Side-chain replacements in a minibinder against a Bradyrhizobium Rieske protein

The target was the Rieske Fe-S protein from Bradyrhizobium.

Target sequence: MTTNIPGFVQIIKVNDFLPGDPPIDITDIVHRTDSGATPRILARLETDKPDGEQPPSPPKFFSIARRCTHAGCNILKGSPNWATADRPIVFSMLGEGATVYPVIQCPCHGSRFDLTTGKRLLGPAPPGANLAQFETRIETVGEDAYVFVALAATA

Starting binder: LTEDEKLLIKHKKIVEKHLKEGKIDPEAKRIAKEVYKKFPNLFANILIILKSFKYSEEEIVEMLKGEFIQSAGLSEEEANANITLFLYILKQ

Structure prediction before any mutation:
Amino acid sequence: MTTNIPGFVQIIKVNDFLPGDPPIDITDIVHRTDSGATPRILARLETDKPDGEQPPSPPKFFSIARRCTHAGCNILKGSPNWATADRPIVFSMLGEGATVYPVIQCPCHGSRFDLTTGKRLLGPAPPGANLAQFETRIETVGEDAYVFVALAATA
Amino acid sequence: LTEDEKLLIKHKKIVEKHLKEGKIDPEAKRIAKEVYKKFPNLFANILIILKSFKYSEEEIVEMLKGEFIQSAGLSEEEANANITLFLYILKQ
């Protein structure tokens, strides 16, 4: 079953893409609606792991461009190097005390990007050469929750 | 500790060892020590990438200028000291 939300593409059931699953390439799915859409990936991150005493956070999904801004490599080519979000830590490459999670590293030349925003963090991609980010939404379709991803990049 | 945290700690120790014991231009070593105090995670992450992938020396210099001057806002003198350190470490 599908549902039409203007400017968005229905991607996958929330329950079919679980916490800890590696990021997935959703380019073919978005191309069914708009063959000119920017190739992109989807990640699911569970960043809320309280010491068992809090209600669970809603699922969080993030979508960023698939093409590395260094040399155009597919950032999922081979086995992507990414950190789990078990312990969400604010990355600070300029200061002490923070290790970046979650990070995706392009396997071709080692450029690193913030998986949630596409921000270029480190490596041969030039400073400021960020990956485009796409809004995600969760909407009910029939009896199931689905992830939807915007066709247009965020500002 | 996660595997990423272990890797970061390992590479901090490598940088610290060469800042202490490396046969590096003394003025560059002094400057790099002061910058390292402010950005130990950055130094370790840079070293991880440089050891994991193949780059020409020219590519390394250009990338590190981007990291230190454009991203970290350091002076050209500070960046050059840090580049000297990394080129030394990679030749060991």

All structures and binding outcomes were computed rather than measured.

In the first step, the K37R/Q70E variant's predicted engagement with the target faded sharply. Binder Lys37 had made no steady contact, while Gln70 had packed on target Pro127. The variant could not be placed reliably, so neither replacement could be singled out, and the starting design remained the current lead.

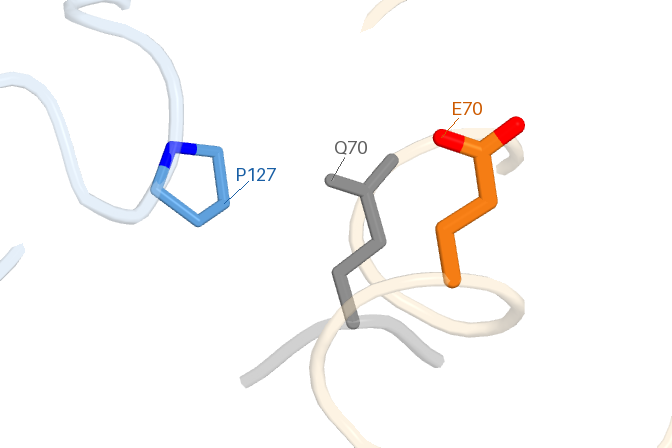
Q70E overlaid on the earlier pose near target Pro127, with the old side chain gray, the new one orange and target residues blue. In every panel, a dashed line is a polar contact in that particular model; only those that persist from model to model count as bonds in the text.

E5D/I46V yielded a much looser predicted binder. Both replacements shortened a side chain, but binder position 5 had no steady contact before or after, and Val46 grazed target Leu122 as Ile46 had. The contacts did not explain the decline.

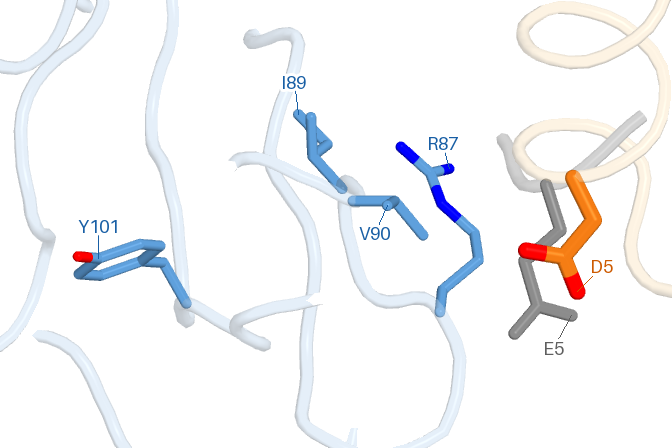
E5D with target Arg87, Ile89, Val90 and Tyr101.

For L7Q/I49L, predicted affinity improved over the current lead. Binder position 7 stayed clear of the target. In helix 3, Ile49 had packed on target Arg112 and Leu122, whereas Leu49 packed on Gly110 and Leu122. Leucine's branching may have suited the surface beside the glycine, although L7Q could also have contributed. This variant became the current lead.

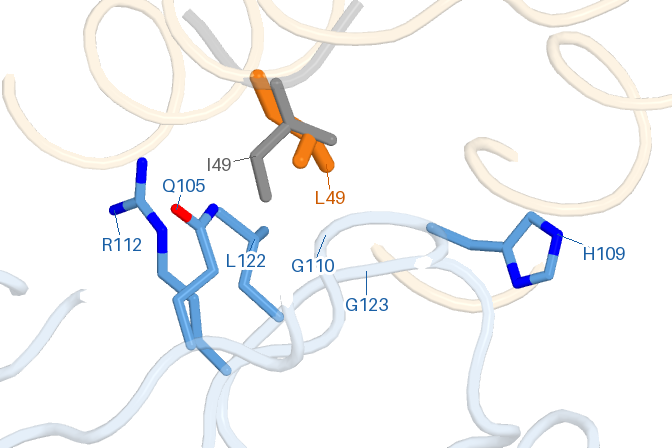
I49L with target Gly110, Arg112 and Leu122.

The binder carrying F53S/G66I fell far short of the current lead in modelled binding. Its loop residue Phe53 had covered target Gln105, Cys108, His109 and Gly110, but the small, polar Ser53 only brushed Gln105. Binder Ile66 packed on target Pro127, which Gly66 had scarcely reached. Elsewhere, binder Asn45 lost its hydrogen bond to target Arg112, and binder Met63 and Gln70 lost packing on Gly123 and Pro127, respectively. Removing the aromatic ring was a plausible cause, though not an isolated one.

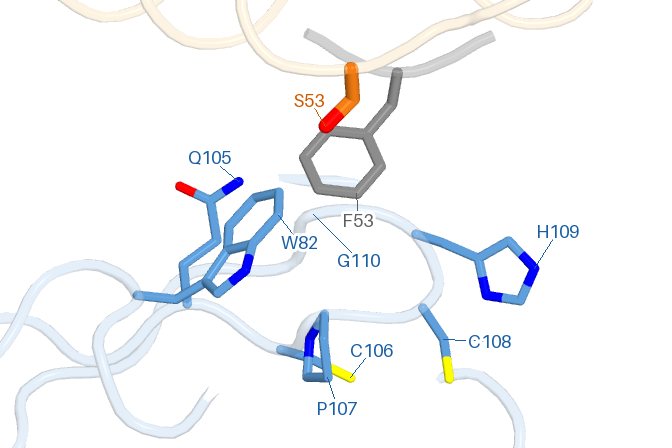
F53S with target Gln105, Cys108, His109 and Gly110.

Relative to the current lead, L8W/K38Y was predicted to bind far worse. Binder Leu8 had packed on target Val90, and Lys38 had lightly touched target Gly95 and Glu96. Neither aromatic replacement held a steady contact, suggesting that the added bulk fitted poorly at one or both sites.

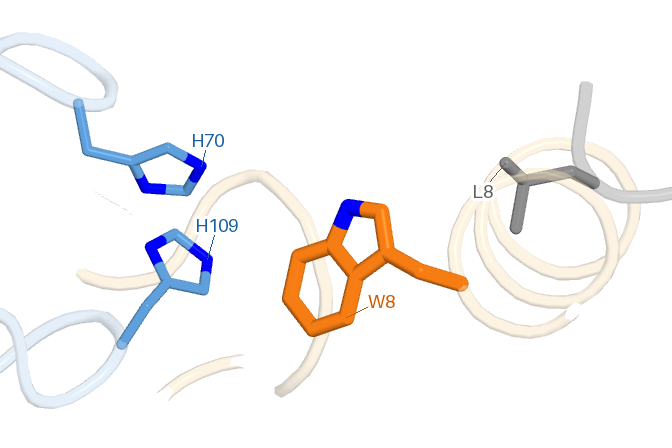
L8W with target His70 and His109, the old binder overlaid on the new pose.

The L42F/E67D variant's computed engagement also weakened greatly. Binder Phe42 packed on target Phe91, Met93 and Leu122, where Leu42 had made only glancing contact. Asp67 kept Glu67's salt bridge to target Arg120, packing on Leu122 and hydrogen bond to the Gly123 backbone. Binder Ser71 even gained a hydrogen bond to Arg120, so the contacts left the loss unexplained.

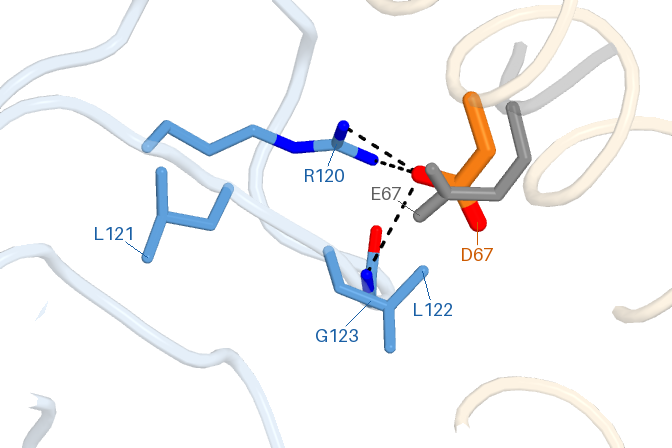
E67D with target Arg120, Leu122 and Gly123.

Y55F/L85F gave a looser predicted binder. The binder's loop residue Tyr55 had hydrogen-bonded to the backbone of target His109. Phe55 packed on His109 and Pro124 but lacked the hydroxyl, which probably mattered, since binder position 85 made no steady contact in either form.

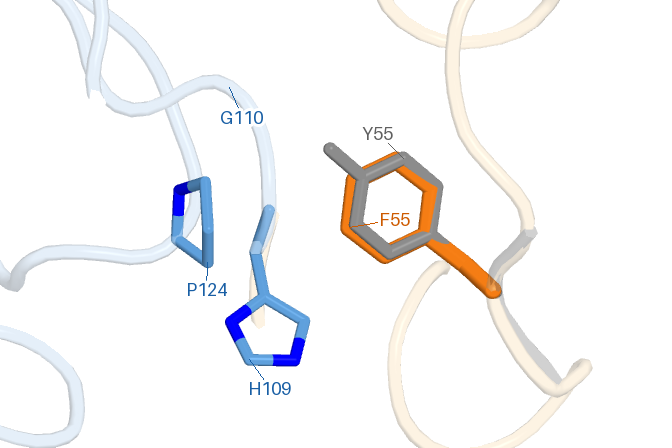
Y55F with target His109, Gly110 and Pro124.

Predicted affinity for F39L/L49K declined steeply from the current lead. Binder Phe39 had only skimmed target Leu94 and Gly95, while Leu49 had packed on Gly110 and Leu122. No dependable pose emerged. A charged lysine may have been ill suited to that nonpolar contact, particularly near target Arg112.

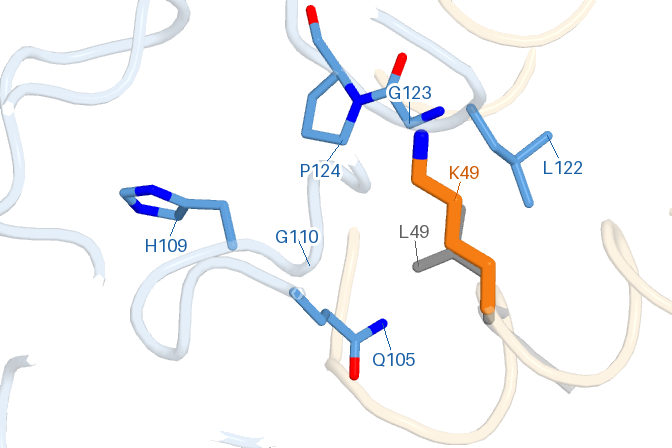
L49K overlaid on the earlier pose near target Gly110 and Leu122.

With L49W/Y55V, the binder underperformed the current lead by a wide predicted margin. Its placement was again uncertain. Tryptophan may have been too large for binder Leu49's site on target Gly110 and Leu122, and valine had no side-chain group to reproduce Tyr55's hydrogen bond.

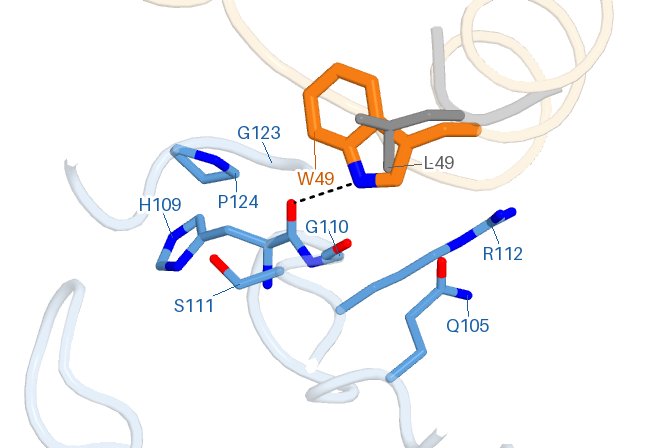
L49W with target Gln105, Gly110 and Arg112.

Y55F/E67M was expected to bind far worse than the current lead. No convincing complex was modelled. The pair removed both the binder's hydroxyl at target His109 and its carboxylate at target Arg120. The decline exceeded that with Y55F/L85F, suggesting that the charge at position 67 also mattered.

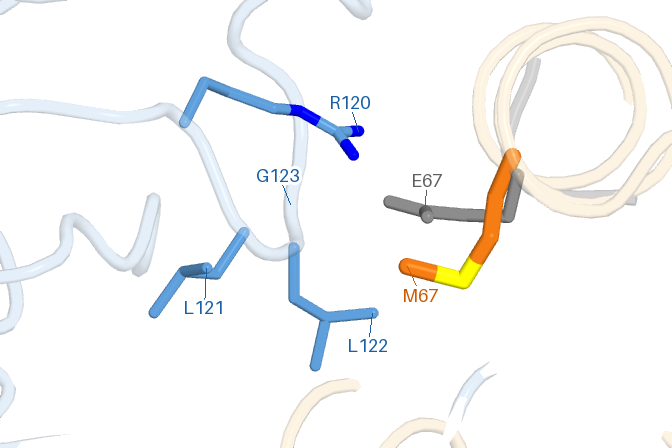
E67M overlaid on the earlier pose near target Arg120, Leu122 and Gly123.

The E5L/S71G variant's modelled engagement faded. Binder position 5 exchanged a faint contact with target Pro88 for one with Val90. Binder Ser71 had grazed target Met93, Arg120 and Pro127, while Gly71 grazed only Pro127. These small differences explained little, though glycine may have loosened helix 4.

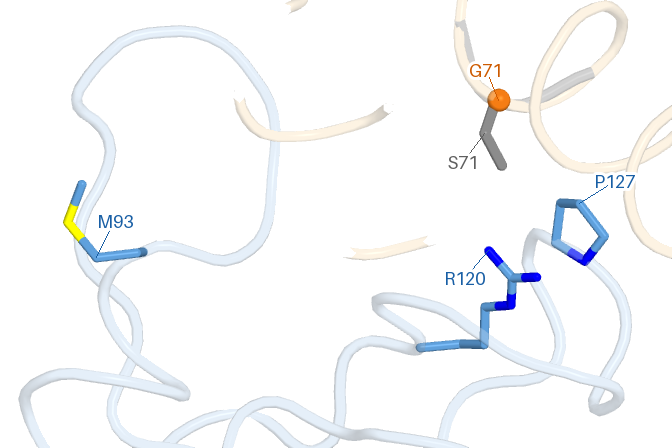
S71G with target Met93, Arg120 and Pro127.

K38Y/Y55L produced a much weaker predicted binder. Its position on the target was unresolved. Binder Leu55 could not replace the tyrosine's hydrogen bond to target His109, but Tyr38, replacing a lysine beside target Gly95 and Glu96, had also appeared in an earlier large decline. Either could have been responsible.

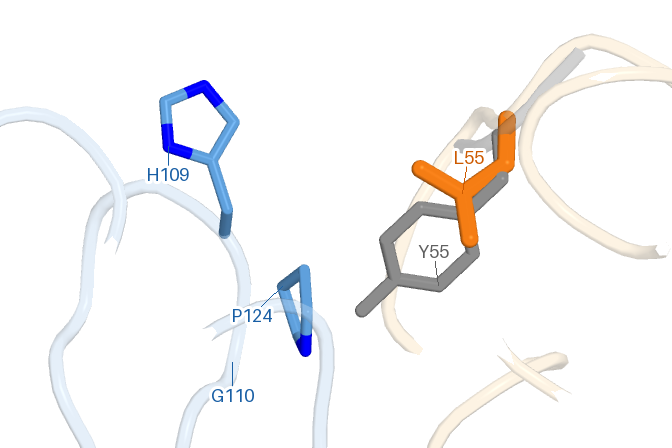
Y55L overlaid on the earlier pose near target His109, Gly110 and Pro124.

For Y55N/S71D, computed affinity dropped far below the current lead. Binder Asp71 went beyond serine's light contacts, forming a salt bridge with target Arg120 and packing on Pro127, and binder Phe53 gained packing on target Pro107. Asn55, however, only brushed target His109 and Pro124. Although polar, it was probably too short to make tyrosine's hydrogen bond.

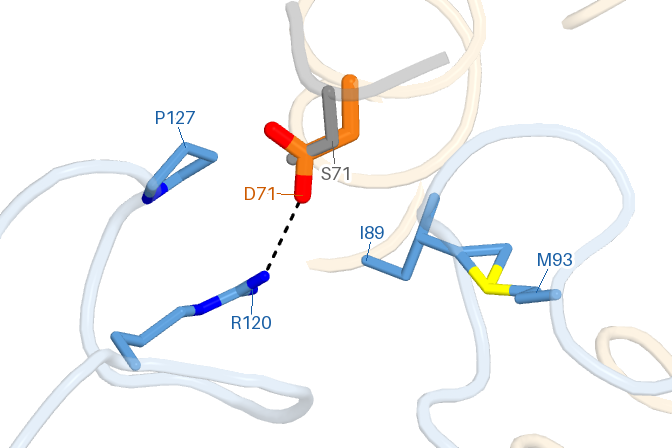
S71D with target Met93, Arg120 and Pro127.

The binder carrying D4E/S71T outperformed the current lead in predicted binding. In helix 1, Asp4 had formed a salt bridge with target Arg87, whereas the longer Glu4 packed on Phe91. Binder Thr71 lightly touched target Arg120 and Pro127. Binder Leu8 gained packing on target Leu94, Asn45 gained packing on Met93, and Asn41 gained a hydrogen bond to the Gly95 backbone. Closer seating along this target strand may have explained the gain, which could not be assigned to either replacement alone. Both were carried into the new current lead.

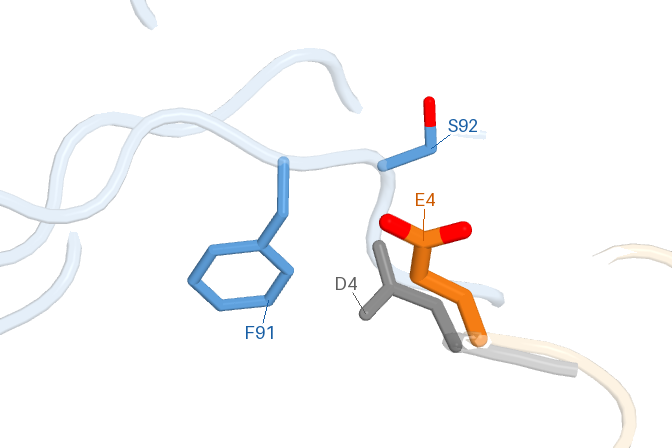
D4E with target Phe91 and Ser92, the old binder overlaid on the new pose.

Relative to that design, L49E/F53K was predicted to bind far worse. No reliable pose was found. Charges replaced the binder's hydrophobic side chains over target Gln105, Cys108, His109, Gly110 and Leu122, where burying them would probably have been costly.

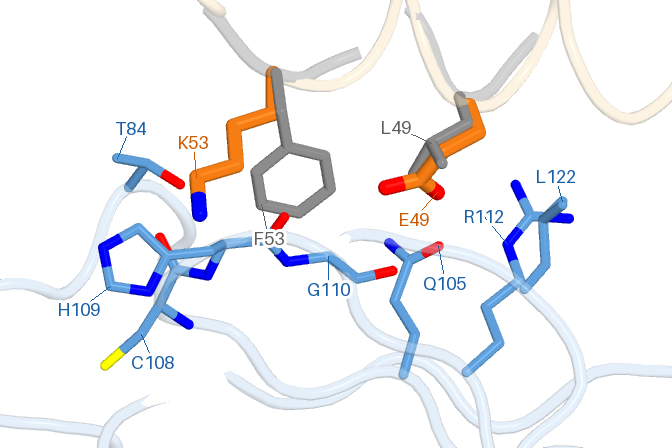
L49E/F53K overlaid on the earlier pose near target Gln105, Cys108, His109, Gly110 and Leu122.

The E5D/Q70A variant's predicted engagement fell sharply. Binder Ala70 still packed on target Pro127, while Asp5 lost Glu5's faint contact with target Leu94. The pose shifted: binder Phe39 and Leu42 gained packing on target Met93, but Glu4, Leu8 and Phe39 lost theirs on Phe91, Leu94 and Glu96, respectively. Both E5D variants had fared poorly, although neither isolated that replacement.

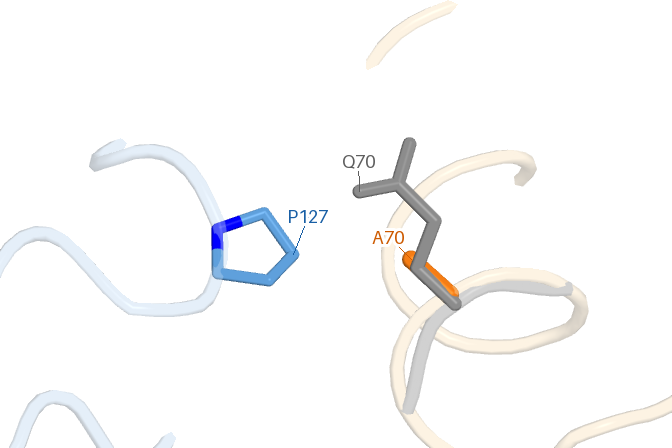
Q70A with target Pro127, the old binder overlaid on the new pose.

N41A/Y55M yielded a far looser modelled binder. Binder Asn41 had packed on and hydrogen-bonded to target Gly95 and Glu96, whereas Ala41 packed only on Ser92. Met55 kept the packing on target Pro124 but lost Tyr55's contacts with His109. The pose shifted, moving binder Phe39 from target Glu96 to Leu94 and removing the packing of binder Glu4 and Leu8. Lost hydrogen bonds at both sites may have allowed the movement.

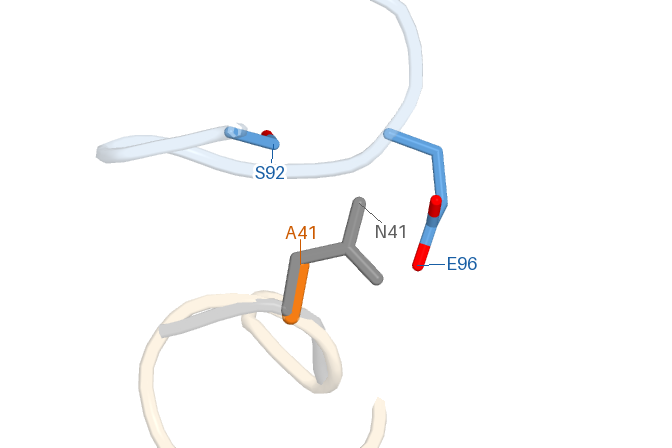
N41A with target Ser92 and Glu96, the old binder overlaid on the new pose.

The best design overall carried D4E/L7Q/I49L/S71T. It was predicted to bind far better than the starting design, with a confidently modelled interface.

Final binder: LTEEEKQLIKHKKIVEKHLKEGKIDPEAKRIAKEVYKKFPNLFANILILLKSFKYSEEEIVEMLKGEFIQTAGLSEEEANANITLFLYILKQ

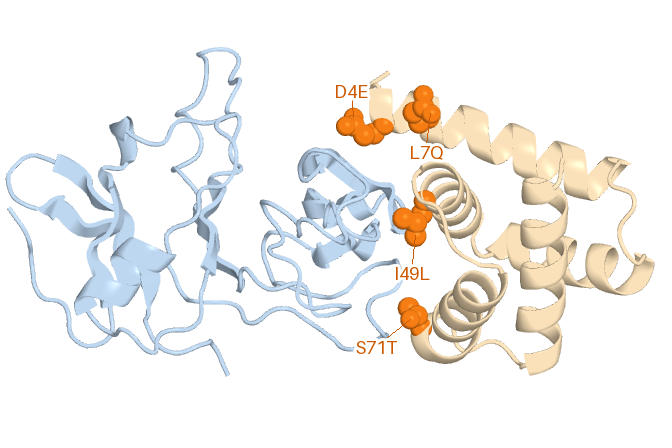
The final complex, with the target pale blue, the binder pale orange and side chains differing from the start as orange spheres.

Because replacements came in pairs, individual preferences remained inferences. The predictions favored a hydrophobic center: leucine at binder position 49 on target Gly110 and Leu122, and phenylalanine at 53 over target Gln105 and Cys108 to Gly110. They favored tyrosine at 55, long enough to hydrogen-bond to the target His109 backbone. In helix 4, the favored design had an acidic Glu67 against target Arg120, Met63 on Gly123 and Pro124, Gln70 on Pro127, and a small threonine at 71. Along target Phe91 to Glu96, it used packing from binder Glu4, Leu8 and Phe39, with hydrogen bonds from Asn41, Asn45 and the Leu42 backbone. The predictions disfavored variants with a charge or tryptophan at 49, a polar residue at 53, any tested substitute for Tyr55, aromatic bulk at 8 or 38, or aspartate at 5, and extra contacts alone did not ensure better predicted binding.